The target is a DUF1127 domain-containing protein from Rhodobacterales.

Target sequence: MATLTQTSPIAARPGRLNRITSDMRARFTRWQTYRRTFNELQALSGRELNDLGLSRSAIRSVALDAAYGHRD

Starting antibody Fv (heavy chain HC and light chain LC, each numbered sequentially): VH: QVQLVESGGGSVQPGRSLRLSCEASGFTFSSYAMHWVRQPPGKGLEWVSSISYDGSTTAYADSVKGRFTISRDNARNSLYLQMNSLRLEDTAFYYCAKPGGPNGRVSFAFDYWGQGTLVTVSS VL: QSVLTQPPSASGTPGQRVTISCSGSSSNTGVLNVYWYQQLPGTAPKLLIYRNNRRASGVPDRFSGSRSGTSASLAISGLRSEDEADYYCAAADLSRGLTLVFGTGTKVTVL

Modelled complex:
């Protein structure tokens, strides 16, 4: 019962490699969003933060929520 | 008295470029962030770009990122928008806008607007 | 992508109270201040409300704003014919960096 011949185990994995690459890219994109949002808000003056309705102490939690979802 | 006057609009084919100008007077231009907002005829407002008072930081809507460049010349009280690789959906009135207080690029309470300049992109 | 949703139209007779809703999300109106703009026919927009409920200079006190949860509201009491215009909410948005989004707009008609 030699079922031969399906000799390409590596070829049977291209969808899995694409999914792993996509997952890593998504994770990196969320981290980039966090860093960009945090850096943009941190660079604002106190007046600018007041115009937006934020305190400086809220910047980190707001940037995390923007990148990773709401976190009551 | 604050005045903002846009110019440089016109009709162009897709893929071409235009440069818009906004001449400002009646306030200390170099102390204020400036903004571009567009409005397709008969449609709503869309924020396009912002620049800090000294030009050190800029931001763009995703729809124009990589194609449009905001800049300013504080010695000439002028704001610019370089629009490259224009598309049909860029057809709009383009307004420059000034915030109420001196600040960086995120002062979004725009208390003065120009009257707009029309950009038409058509084949 | 982030959108601030407004009803397309609202109407009233002179003297009535008209309200306009602005529905956003936790990345904009849920955490950040809301602005309101009036655009009379054929003119550039004009700031009405900033910081959710503060009237800009020269704006009559019959205009008022509020924000609750992820929604905001503009109210026009004592409606007058000169209030016939398009109205837009706006807020900063954090979902794709720090950007600005406008609402879809509401045409107010005075009957």

All structures and substitution effects here come from computer predictions, not measurements.

Problem: Is a variant with HC Asn103 to Gly, HC Ser107 to Leu and LC Leu98 to His predicted to bind worse than the reference, currently the starting design?

Solution: Yes, far worse. LC Leu98 lies against target Glu40, Leu41 and Leu52, a largely greasy patch that may not suit histidine. But the variant has no reliable pose, and any of the three substitutions could be responsible.

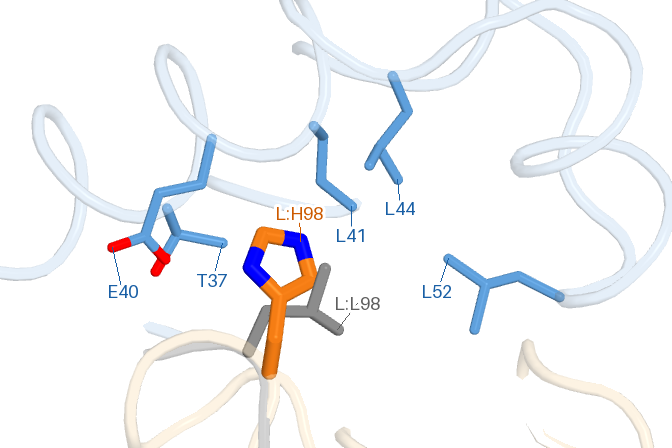
LC Leu98 (gray) to His (orange), with target Glu40, Leu41 and Leu52 in blue. Dashes in these pictures mark polar contacts in a single prediction; the description keeps to bonds found in a majority of the models.

Problem: True or false: LC Arg51 to Tyr with LC Leu98 to Phe would favor predicted binding.

Solution: False; the pair disfavors it. LC Tyr51 trades a salt bridge to target Asp51 for a hydrogen bond and packing. LC Phe98 loses leucine's contact with target Leu41 and its backbone hydrogen bond to target Glu40, perhaps because the ring fits poorly.

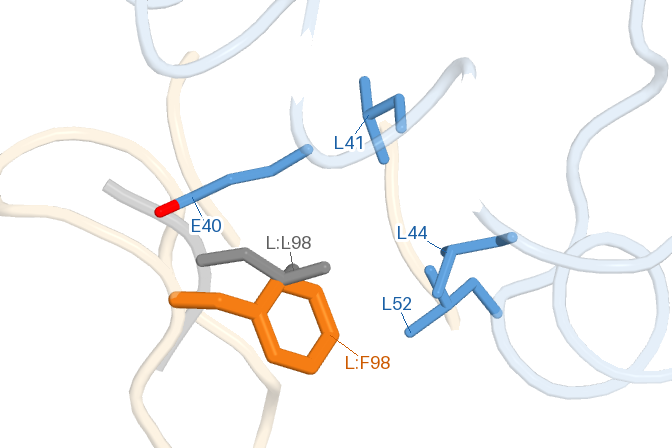
LC Leu98 to Phe, near target Glu40, Leu41 and Leu52.

Problem: Should HC Ser107 to Arg, LC Arg51 to Glu and LC Leu98 to Val together be considered a downgrade?

Solution: No, a predicted upgrade, and the new reference. Where serine only grazed the target, HC Arg107 packs against target Leu44 and Glu48 and forms a salt bridge with the latter. This may offset the bridge lost at LC position 51. The smaller LC Val98 lets go of target Leu52 but keeps Glu40 and Leu41.

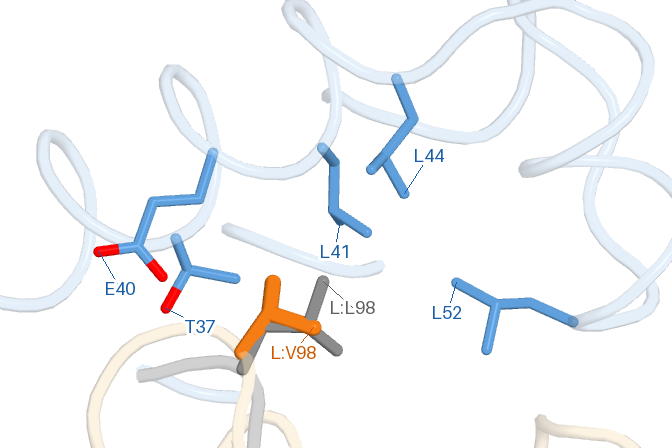
LC Leu98 to Val, near target Glu40, Leu41 and Leu52.

Problem: Does a variant with HC Pro102 to Ser, HC Val106 to Ile and LC Tyr35 to Phe hold the target more tightly?

Solution: Seemingly not; its predicted grip loosens. LC Phe35 lacks the hydroxyl that hydrogen-bonded to target Asp51, and HC Ile106 loses valine's packing there, so a weaker hold on that aspartate is a plausible cause. HC position 102 makes no lasting contact either way.

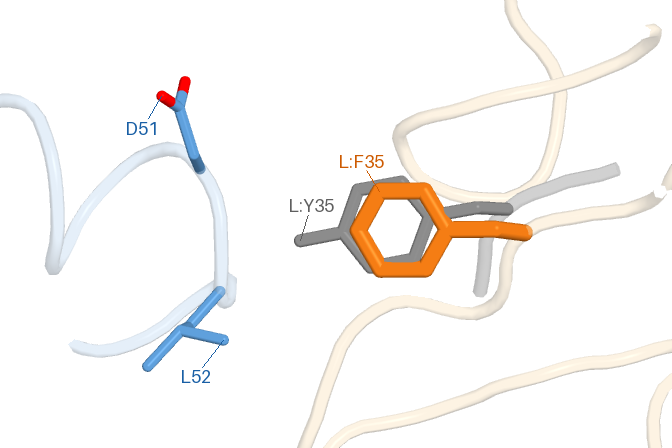
LC Tyr35 to Phe, beside target Asp51 and Leu52.

Problem: Should HC Ala109 to Val be avoided?

Solution: No, it boosts predicted binding and joins the reference. Both side chains only brush target Asp51. Next door, HC Phe108 gains contact with target Leu44, while HC Arg107 loses a backbone hydrogen bond. The branched valine may help indirectly, by shaping CDR-H3.

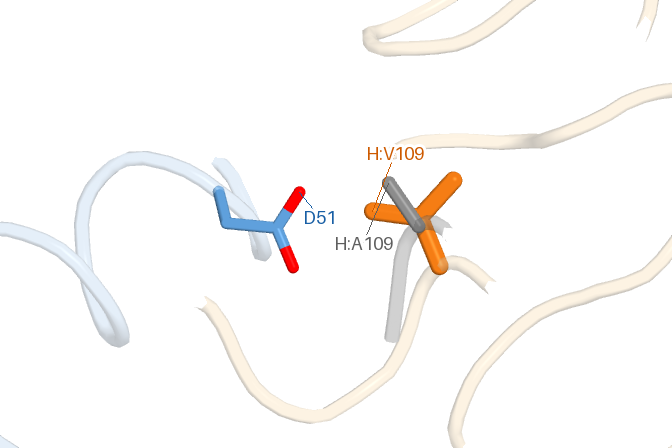
HC Ala109 to Val, beside target Asp51.

Problem: After HC Thr57 to Gln and HC Phe110 to Ile, how well is this antibody expected to bind?

Solution: Probably better than before, so both are carried forward. HC Gln57 just reaches target Ala43, and HC position 110 has no stable contact before or after. HC Val106 picks up target Arg47, but contacts elsewhere are lost, leaving the gain without a clear explanation.

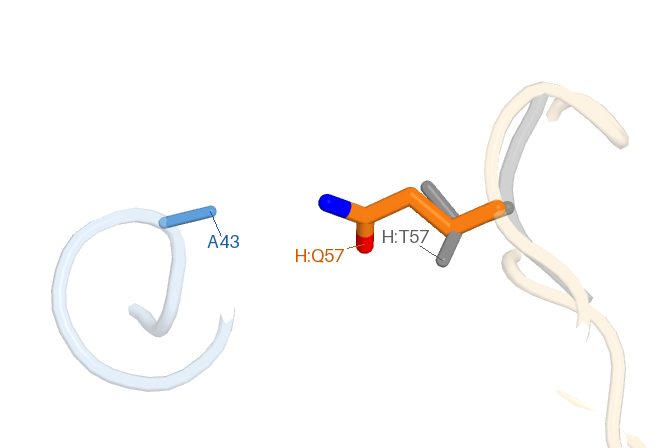
HC Thr57 to Gln, near target Ala43.

Problem: Is the variant with HC Phe108 to Trp and LC Ser26 to Thr going to bind worse?

Solution: Yes, it is predicted to. HC Trp108 keeps target Leu52 and adds Leu44, Glu48 and a backbone hydrogen bond to Asp51. However, LC Thr26 loses serine's contact with target His70, and LC Tyr35 stops packing against target Asp51. Extra contacts at one position need not improve the whole interface.

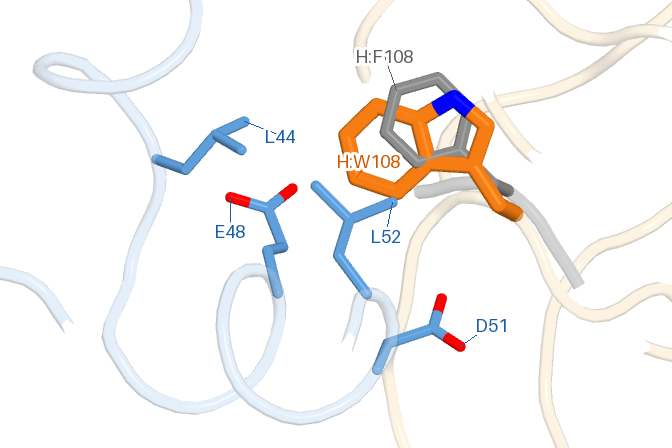
HC Phe108 to Trp, among target Leu44, Glu48, Asp51 and Leu52.

Problem: True or false: HC Phe108 to Leu would favor predicted binding.

Solution: False; it strongly disfavors it. Leucine still touches target Leu52, but contacts with target Arg47 and Val62 vanish elsewhere, and LC Tyr35's hydrogen bond moves from the side chain of target Asp51 to its backbone. The phenyl ring may brace the surrounding loops.

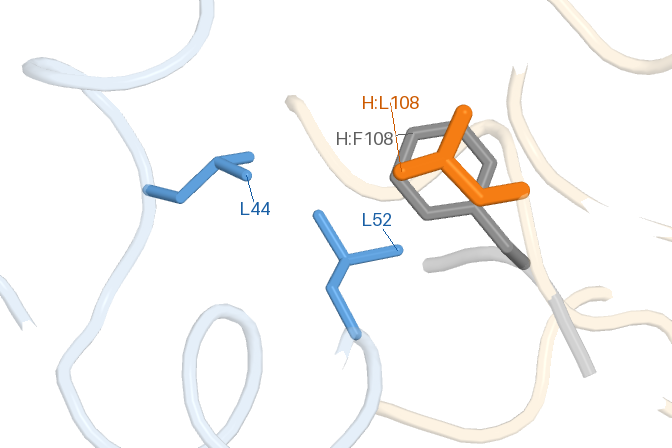
HC Phe108 to Leu, near target Leu44 and Leu52.

Problem: Should LC Leu94 to Ile count as a downgrade?

Solution: No, essentially a lateral move in the prediction, and the reference stays. This CDR-L3 position keeps its backbone hydrogen bond to target Thr37 and its packing against Thr37, Leu41 and Val62, adding Ala66. That helical surface appears to accept either hydrophobic isomer.

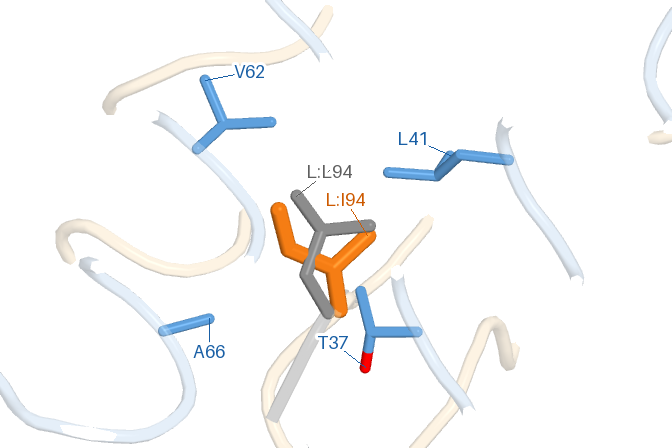
LC Leu94 to Ile, among target Thr37, Leu41, Val62 and Ala66.

Problem: Does the LC Leu32 to Tyr variant hold on more tightly?

Solution: Seemingly not; its modelled grip loosens sharply. In CDR-L1, tyrosine adds target Leu52 to the existing Leu54 contact. Yet LC Leu94 loses its hydrogen bond to target Thr37, and HC Val106 leaves target Arg47, suggesting that the bulkier ring shifts the fit.

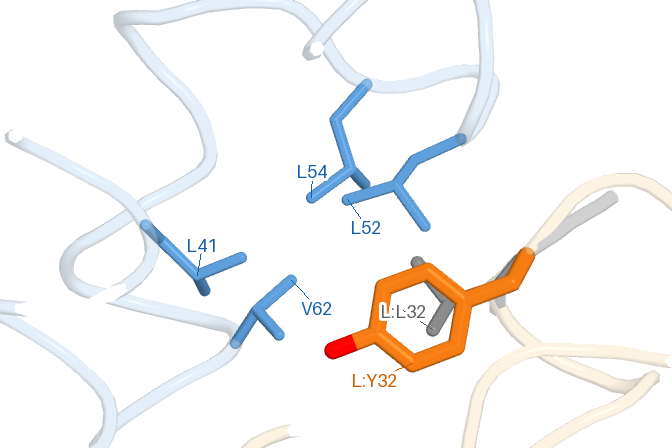
LC Leu32 to Tyr, near target Leu52 and Leu54.

Problem: Should the combination of LC Ser26 to Gly, LC Ala92 to Leu and LC Gly97 to Val be avoided?

Solution: Yes, predicted binding drops steeply. In the reference, these positions respectively touch target His70, skim Leu52 and make a backbone hydrogen bond to Thr37. Two larger side chains may crowd CDR-L3, though no dependable pose emerges to show it.

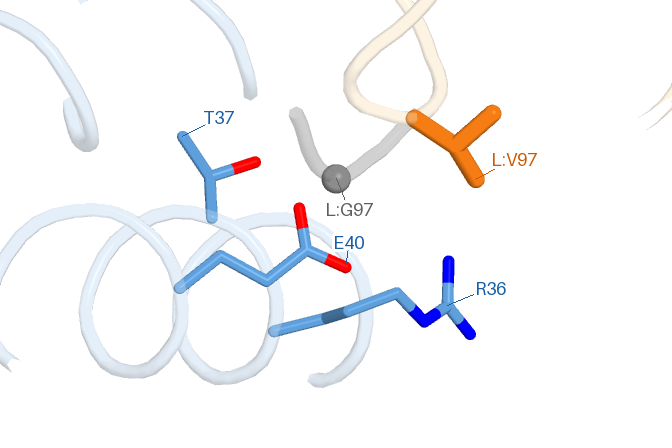
LC Gly97 to Val, near target Arg36, Thr37 and Glu40.

Problem: After LC Ser27 to Glu and LC Val98 to Tyr, how well does the antibody bind?

Solution: Probably far less well, with the prediction settling on no clear pose. LC Ser27 has no lasting contact, whereas LC Val98 nestles against target Glu40 and Leu41. Every ring tried at LC position 98 accompanies a decline, hinting at limited room, though none is tested alone.

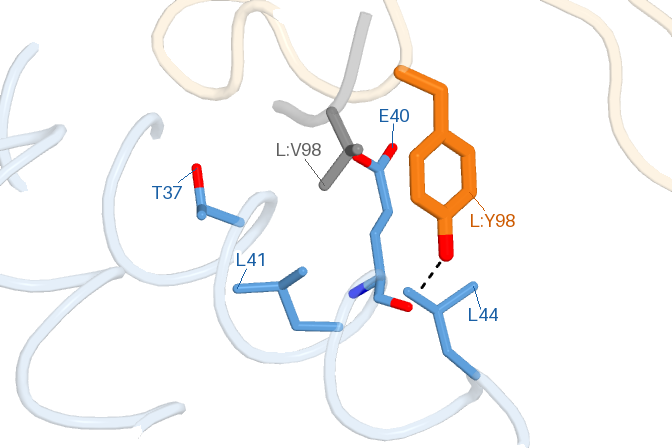
LC Val98 to Tyr, near target Glu40 and Leu41.

Problem: Is the LC Leu94 to Glu variant predicted to bind worse?

Solution: Yes, far worse, and its placement becomes uncertain. Leucine packs against target Thr37, Leu41 and Val62, where a charged carboxylate would be costly to bury. With isoleucine tolerated, this position seems to need hydrophobicity.

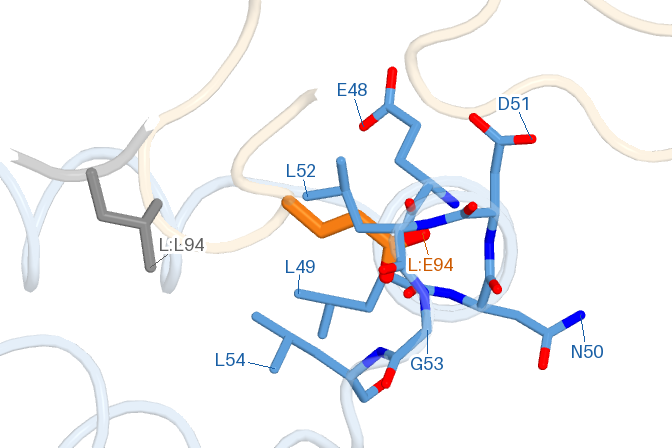
LC Leu94 to Glu, overlaid on the reference pose, with target residues Glu48 through Leu54 drawn.

Problem: True or false: HC Arg107 to Met, LC Tyr35 to Arg and LC Gly97 to Gln would together favor predicted binding.

Solution: False; they disfavor it heavily. Neutral HC Met107 loses the salt bridge to target Glu48 and the packing around it. LC Arg35 hardly reaches target Asp51, despite their opposite charges. LC Gln97 exchanges a backbone hydrogen bond to target Thr37 for packing against Arg36. Three polar anchors go at once, so blame cannot be divided.

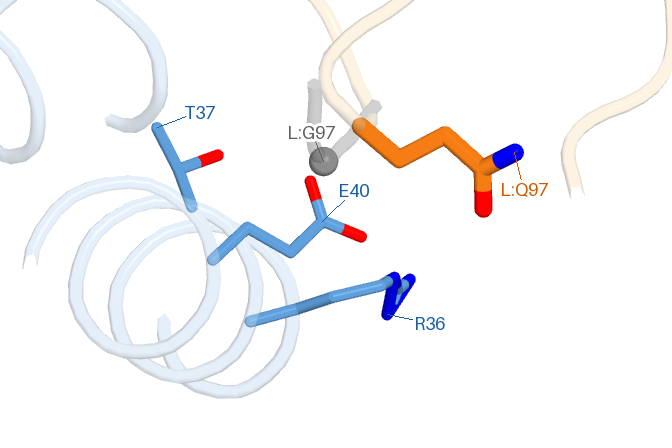
LC Gly97 to Gln, near target Arg36, Thr37 and Glu40.

Problem: Are HC Val106 to Leu, HC Phe108 to Ile and HC Val109 to Arg together a downgrade?

Solution: Yes, a predicted downgrade. HC Leu106 swaps packing against target Arg47 and Asp51 for a backbone hydrogen bond to Glu48. HC Ile108 touches target Asp51 as well as Leu52, while HC Arg109 loses valine's contact with that aspartate. HC Arg107's salt bridge switches from target Glu48 to Asp51, suggesting a less favorable CDR-H3 arrangement.

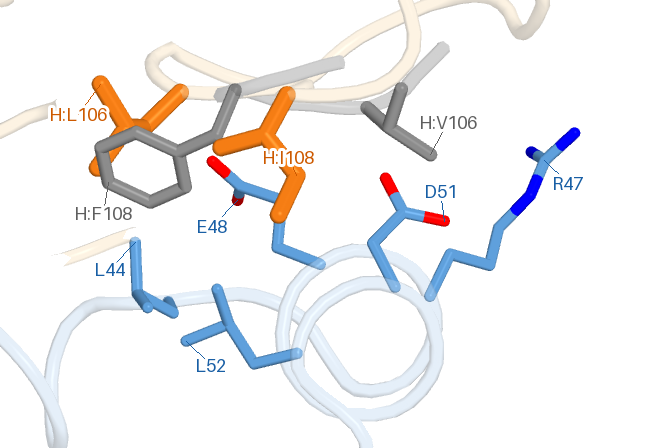
HC Phe108 to Ile and HC Val106 to Leu, near target Arg47, Glu48, Asp51 and Leu52.

Problem: Does the HC Asn103 to Trp variant grip the target more tightly?

Solution: Seemingly not; its predicted grip stays similar, and the reference is unchanged. Both side chains merely graze target Arg47, and gains and losses elsewhere appear to cancel. This peripheral position seems to tolerate bulk without profiting from it.

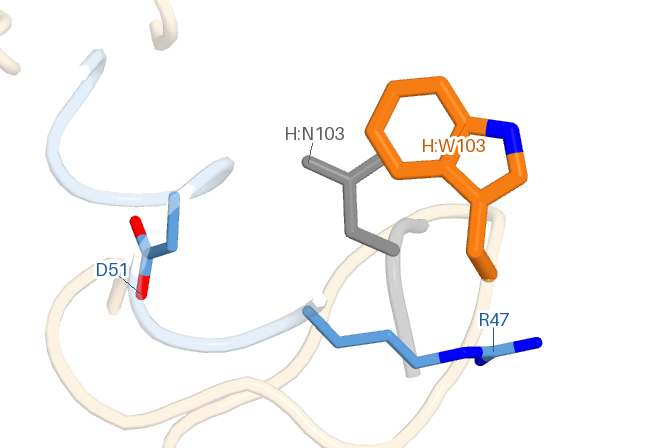
HC Asn103 to Trp, near target Arg47 and Asp51.

The best design comes from the sixth trial and is predicted to bind far better than the start. It carries HC Thr57 to Gln, Ser107 to Arg, Ala109 to Val and Phe110 to Ile, plus LC Arg51 to Glu and Leu98 to Val.

Final sequence: VH: QVQLVESGGGSVQPGRSLRLSCEASGFTFSSYAMHWVRQPPGKGLEWVSSISYDGSQTAYADSVKGRFTISRDNARNSLYLQMNSLRLEDTAFYYCAKPGGPNGRVRFVIDYWGQGTLVTVSS VL: QSVLTQPPSASGTPGQRVTISCSGSSSNTGVLNVYWYQQLPGTAPKLLIYENNRRASGVPDRFSGSRSGTSASLAISGLRSEDEADYYCAAADLSRGVTLVFGTGTKVTVL

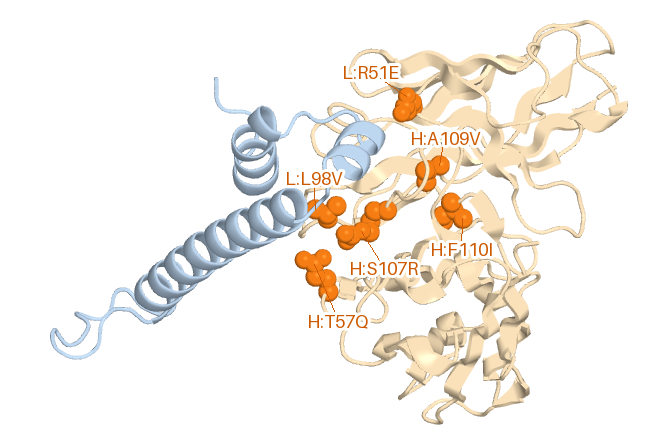
The final complex, with the target pale blue, the antibody pale orange and substituted side chains as orange spheres.

For this target, the predictions favor compact hydrophobic side chains on the light chain: leucine or isoleucine at LC 94 against target Thr37, Leu41 and Val62, and leucine at LC 32 against target Leu54. On the heavy chain, they favor phenylalanine at HC 108 against target Leu52 and valine at HC 109 beside target Asp51.

With less certainty, since these positions change only in combinations, they favor valine at LC 98 against target Glu40 and Leu41, arginine at HC 107 for target Glu48, tyrosine's hydroxyl at LC 35 for target Asp51, and glycine at LC 97 beside target Thr37. They argue against glutamate at LC 94, tyrosine at LC 32, leucine at HC 108 and, more tentatively, rings at LC 98.